The target is a bacterial transcriptional regulator, or possibly one domain of it. Its site spans helices and loops, where arginines and glutamates lie alongside hydrophobic side chains. The binder is a nanobody. All structures and outcomes described here are model predictions rather than experimental findings.

Target sequence: MTGQRTPTVDRGEQAERELGRLLEVGPFAEALRAAIRARGLGLERIRYRLRGRGTSLSLATLSHWQSGRCRPERPESLQALRYLEEILRVPDGSLRRLLGPPRSRGQYHQPAPPLG

Starting nanobody: EVQLVESGGGVVQPGGSLRLSCAASGFTGVVYPSYWYRQAAGIERELIAAIWRSGTTFYVDSVKGRFTISRDNSENTMYLQMNSLRAEDTGLYYCARDDMVEDPGSGDYDFYDSWGQGTLVTVSS

Residues are numbered sequentially along each chain, not by an antibody scheme. Every mutation is made in the binder, and each round is compared with the parent, the best design up to that point.

## Round 1: Y35V and R53K

Tyr35 in CDR1 rests against target Arg89. Arg53 in CDR2 contacts target Glu13, forms a salt bridge with Glu16 and hydrogen-bonds to the Ala38 backbone. The variant ranks far lower. It cannot be placed reliably on the target, and either the lost ring or the lost guanidinium group could be responsible.

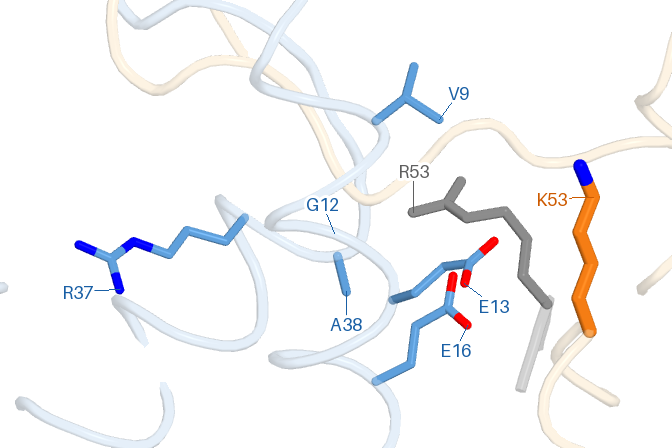
R53K is overlaid on the parent's pose near target Glu13, Glu16 and Ala38, with the old side chain gray, the new one orange and target residues blue. Throughout, dashed lines are the polar contacts of just the one model drawn; a bond that most other predictions lack is treated as absent in the text.

## Round 2: D98Y

Asp98 in CDR3 forms salt bridges with target Arg39 and Arg89. Tyrosine underperforms severely in silico. No dependable pose emerges, perhaps because a bulky ring fits poorly where a short polar group meets the arginines.

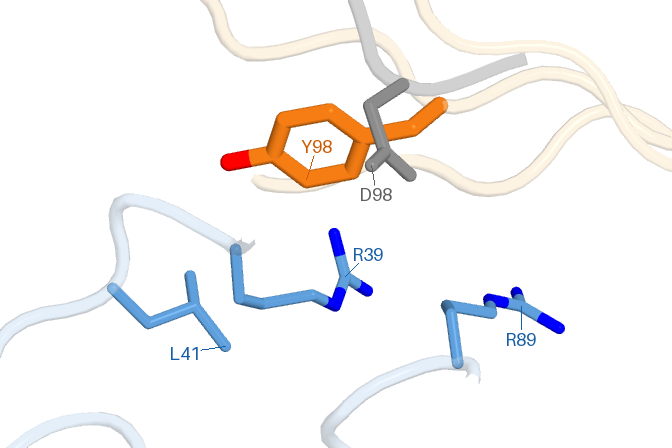
D98Y is shown with target Arg39, Leu41 and Arg89.

## Round 3: F58L and D98N

Phe58 in CDR2 lies against target Pro91, while binder Asp98 pairs with target Arg39 and Arg89. This variant ranks higher and becomes the parent.

In a shifted pose, Leu58 reaches target Leu23 as well as Pro91, and Asn98 hydrogen-bonds to both arginines. Some contacts disappear, including the bond from binder Tyr37 to target Arg89. Unlike tyrosine, asparagine retains aspartate's size and shape, which may explain its tolerance, but neither mutation can be credited separately.

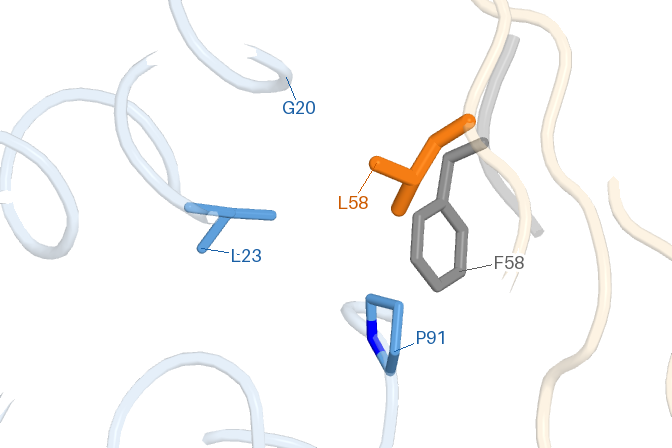
F58L is shown with target Gly20, Leu23 and Pro91.

## Round 4: W52E and G107D

Trp52 in CDR2 sits against target Glu16 and Leu19, and Gly107 in CDR3 grazes target Arg45. The pair ranks far below the parent. The complex has no reliable arrangement, plausibly because Glu52 removes aromatic packing and brings a negative charge toward target Glu16, though G107D may contribute.

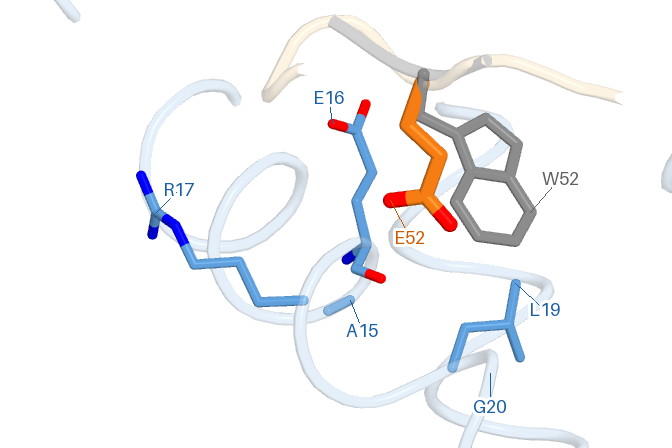
W52E is overlaid on the parent's pose near target Glu16, Arg17 and Leu19.

## Round 5: R53W and D103Y

Arg53 contacts target Glu16, and Asp103 in CDR3 forms a salt bridge with target Arg45. Together the mutations underperform by a wide margin in silico. The pose moves, and Trp53 spreads across target Arg5, Val9, Glu13 and Glu16, while Tyr103 finds no lasting partner. The broader packing may fail to compensate for the charges removed.

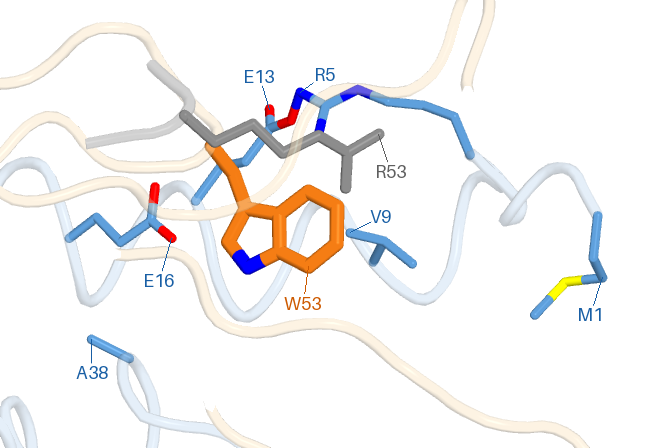
R53W is shown with target Arg5, Val9, Glu13 and Glu16.

## Round 6: P33H and R97D

Pro33 in CDR1 makes marginal contact with target Glu16, as Arg97 in CDR3 does with target Arg89. The variant ranks lower. As the binder repositions, His33 hydrogen-bonds to the target's Ala38 backbone and Asp97 makes a backbone hydrogen bond with target Arg89, but binder Arg53 loses its bond to target Glu16. Altered loop shape might outweigh the new bonds.

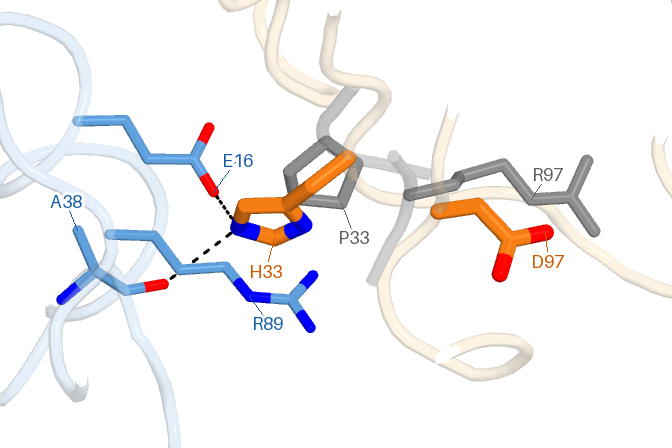
P33H and R97D are shown with target Glu16, Ala38 and Arg89.

## Round 7: G107E

Gly107 only brushes target Arg45. With glutamate, the design ranks about level with the parent, which is retained. The pose shifts and Glu107 makes no persistent contact, suggesting a peripheral position. Its tolerance of an acid also points toward W52E as the problem in round 4.

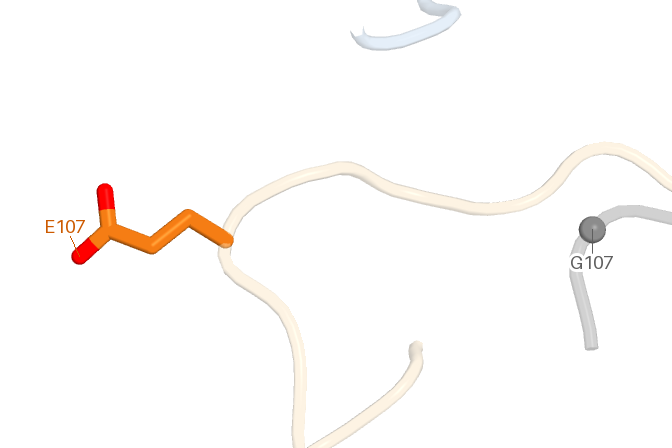
G107E is shown with the parent overlaid on the new pose and no target residue near enough to draw.

## Round 8: G29D and F111L

Gly29 in CDR1 has no stable target partner, and Phe111 in CDR3 lightly touches target Arg49. The ranking is essentially unchanged, so the parent stays. Despite a shift in pose, Asp29 remains free and Leu111 keeps the same faint contact, suggesting that the ring is dispensable here.

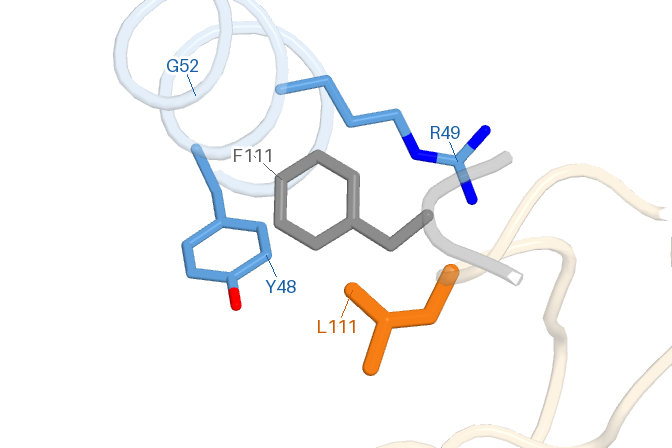
F111L is shown with target Tyr48, Arg49 and Gly52.

## Round 9: W52Y

Trp52 packs against target Glu16 and Leu19. Tyrosine outperforms it in silico and is carried forward. Tyr52 contacts target Glu16 and Ala38, and binder Thr56 now meets target Arg17, although hydrogen bonds from binder Arg53 to target Glu16 and from binder Asn98 to target Arg89 are lost. A smaller ring with a polar tip may better suit this partly charged, partly hydrophobic surface.

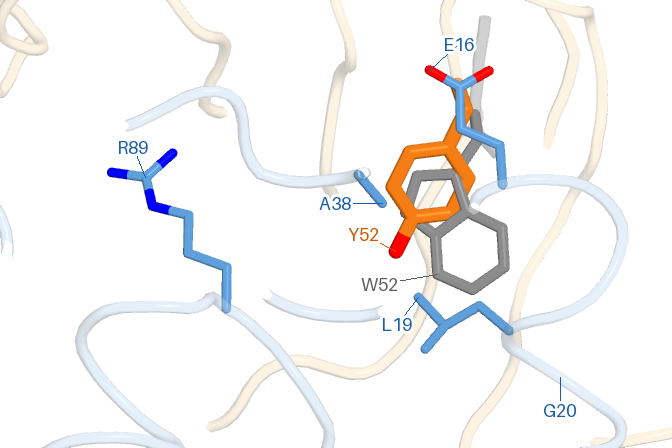
W52Y is shown with target Glu16, Leu19, Ala38 and Arg89.

## Round 10: F111Y

Phe111 now skims target Arg39, Arg49 and Arg89. Adding a hydroxyl leaves the rank about the same, and the mutation is not kept. Tyr111 lies against target Leu41 and makes a backbone hydrogen bond with Arg49. Binder Asp113 gains salt bridges to those same arginines, while binder Thr56 leaves target Arg17. The added contacts do not explain the flat result.

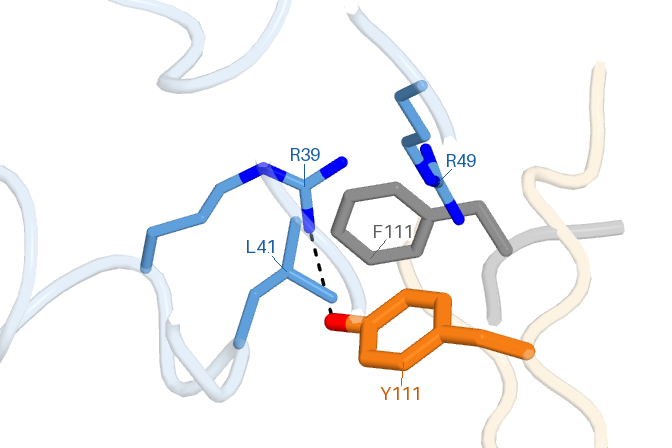
F111Y is shown near target Arg39, Leu41 and Arg49, with the parent overlaid on the new pose.

## Round 11: Y52W and P104G

Tyr52 contacts target Glu16 and Ala38, whereas Pro104 in CDR3 has no consistent contact. The variant ranks below the parent. In an altered pose, Trp52 returns to target Glu16 and Leu19, Gly104 stays unengaged, and binder Asp110 loses its salt bridge to target Arg49. The decline fits a preference for tyrosine, although glycine may also loosen the loop.

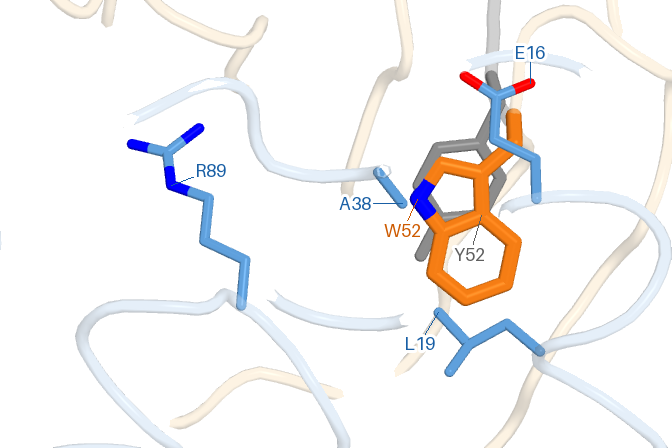
Y52W is shown with target Glu16, Leu19, Ala38 and Arg89.

## Round 12: D110M

Asp110 in CDR3 lies against target Arg49 and forms a salt bridge with it. Methionine underperforms in silico. It holds no target contact, and the changes elsewhere match those of the neutral round 10, making the lost charge pair the likely cause.

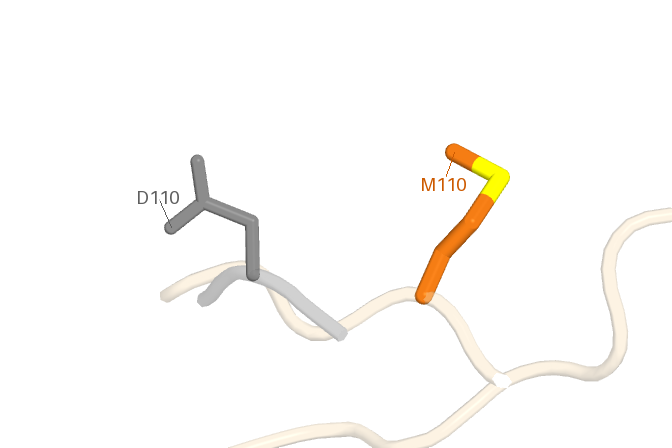
D110M is shown with the parent overlaid on the new pose and no target residue within drawing range.

## Round 13: Y52Q and Y109P

Tyr52 rests on target Glu16 and Ala38, and Tyr109 in CDR3 just reaches target Arg39. The design ranks much lower. Its placement is uncertain, possibly because glutamine cannot replace an aromatic face, because proline distorts CDR3, or both.

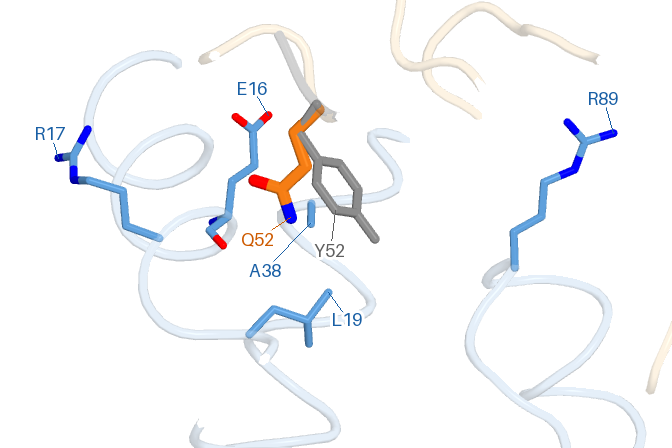
Y52Q is overlaid on the parent's pose near target Glu16, Leu19 and Ala38.

## Round 14: Y52W and M100I

Tyr52 meets target Glu16 and Ala38, while Met100 in CDR3 has no regular partner in this parent. The combination ranks lower. The pose shifts, Trp52 contacts target Glu16 and Leu19, and Ile100 remains unengaged. As in round 11, binder Thr56 loses its packing on target Arg17 and binder Asp110 its bridge to target Arg49, which implicates the shared tryptophan.

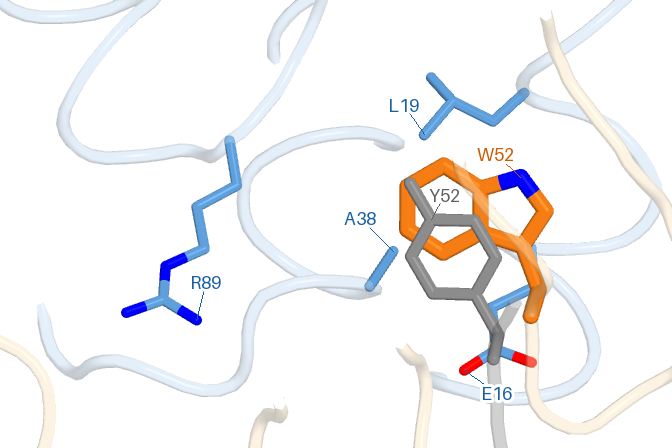
Y52W appears beside target Glu16, Leu19, Ala38 and Arg89.

## Round 15: Y35R and F111Y

Tyr35 leans on target Arg89, and Phe111 grazes target Arg39, Arg49 and Arg89. The variant underperforms heavily in silico. No credible pose is found. Since F111Y alone is neutral on this parent, Y35R is the probable cause, replacing a ring that can lie against arginine with a charge that would repel it.

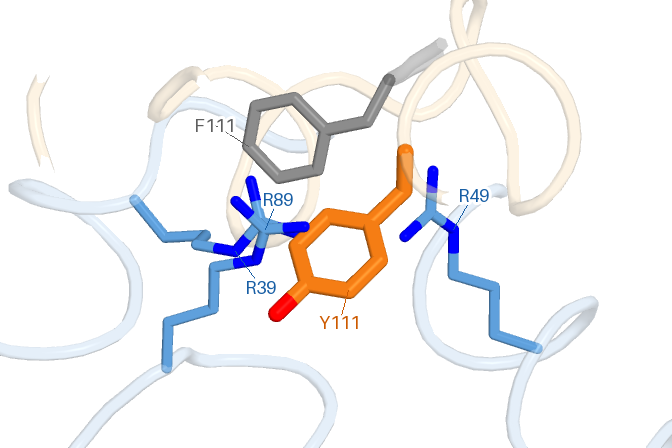
F111Y is overlaid on the parent's pose near target Arg39, Arg49 and Arg89.

## Round 16: Y35E and R53K

Tyr35 contacts target Arg89, while Arg53 now only skims target Glu13 and Glu16. This pair ranks far lower. The binder has no well-defined placement, even though glutamate could in principle pair with arginine. Position 35 may need a ring more than a complementary charge, but R53K is not excluded as a cause.

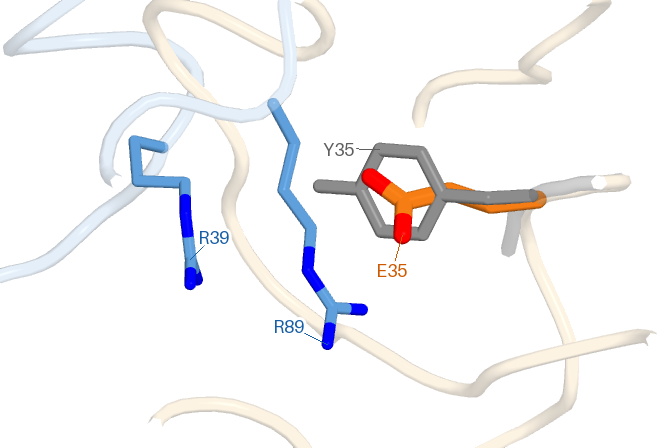
Y35E is overlaid on the parent's pose near target Arg39 and Arg89.

## Round 17: Y35R and F111M

Tyr35 packs against target Arg89, and Phe111 sits at the fringe of the target's arginine cluster. The result ranks far beneath the parent. The pose is again unresolved. Because position 111 tolerates leucine and tyrosine, suspicion falls mainly on binder Arg35.

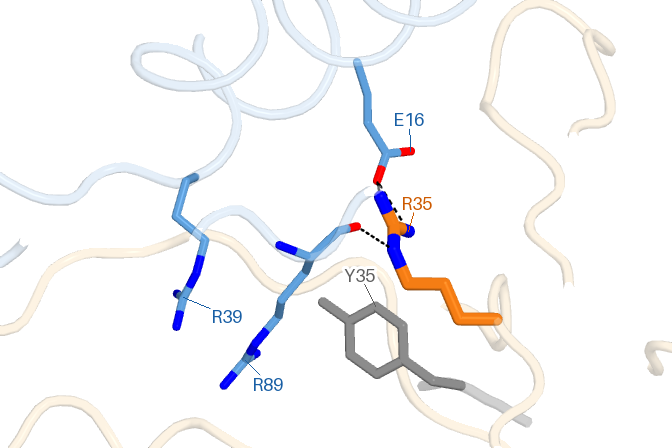
Y35R is shown with target Glu16, Arg39 and Arg89.

## Round 18: L58A and N98D

Leu58 touches target Leu23, and Asn98 hydrogen-bonds to the backbone and side chain of target Arg39. The variant outperforms the parent in silico and replaces it.

Ala58 sits on target Pro91, and Asp98 regains salt bridges with target Arg39 and Arg89. The pose shifts, bringing framework Leu47 against target Arg89 and framework Glu46 against the similarly charged target Asp92. A smaller residue at 58 may let the framework settle closer while aspartate restores charge pairing, but the effects are not separated.

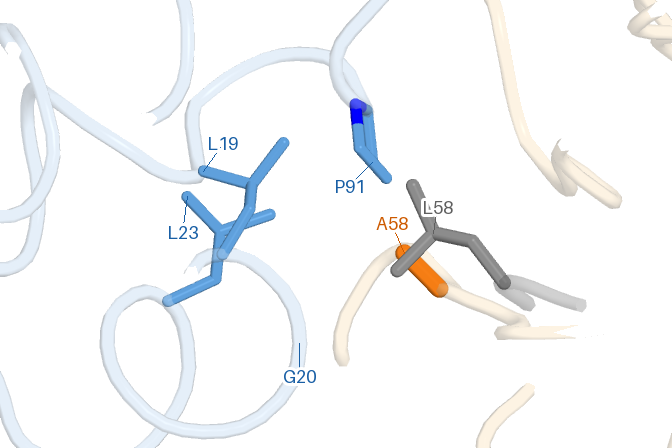
L58A is shown with target Leu19, Gly20, Leu23 and Pro91.

## The resulting design and the target's preferences

The round 18 design is the best overall and ranks far higher than the start. It differs only by W52Y and F58A, since position 98 returns to aspartate.

Final nanobody: EVQLVESGGGVVQPGGSLRLSCAASGFTGVVYPSYWYRQAAGIERELIAAIYRSGTTAYVDSVKGRFTISRDNSENTMYLQMNSLRAEDTGLYYCARDDMVEDPGSGDYDFYDSWGQGTLVTVSS

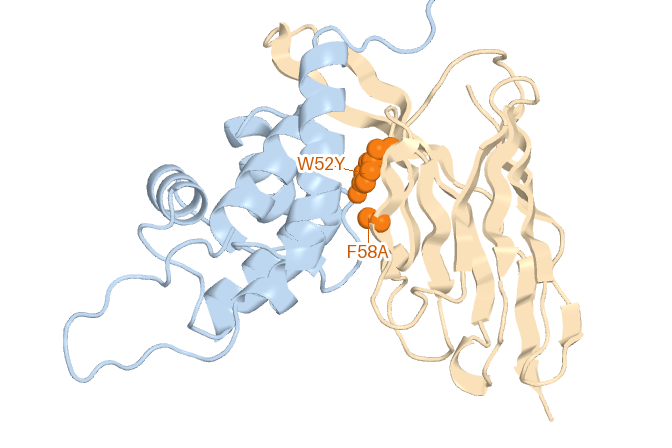
The whole final complex shows the target in pale blue and the binder in pale orange, with side chains that differ from the start as orange spheres.

The predictions favor short acidic side chains in CDR3 facing the target's arginines. In the confidently modelled final interface, binder Asp98 pairs with target Arg39 and Arg89, and binder Asp110 with target Arg45 and Arg49, supported by binder Asp103 and Asp113. Asparagine is also tolerated at 98. Tyrosine is favored at 35, against target Arg89, as every variant replacing it ranks far lower, though each carries another mutation.

In CDR2, the predictions prefer tyrosine to tryptophan at 52, where it finally packs against target Glu16 and Leu19 and hydrogen-bonds to the Arg89 backbone. Binder Arg53 and Ser54 also engage target Glu16. Over target Pro91, a small nonpolar residue at 58 appears suitable beside framework Leu47 and Val60, although it is never changed alone.

Positions 107 and 111 tolerate some variation. The changes to avoid, as far as the predictions show, are a bulky ring at 98, a hydrophobic replacement for Asp110, and probably any loss of the aromatic side chains at 35 and 52.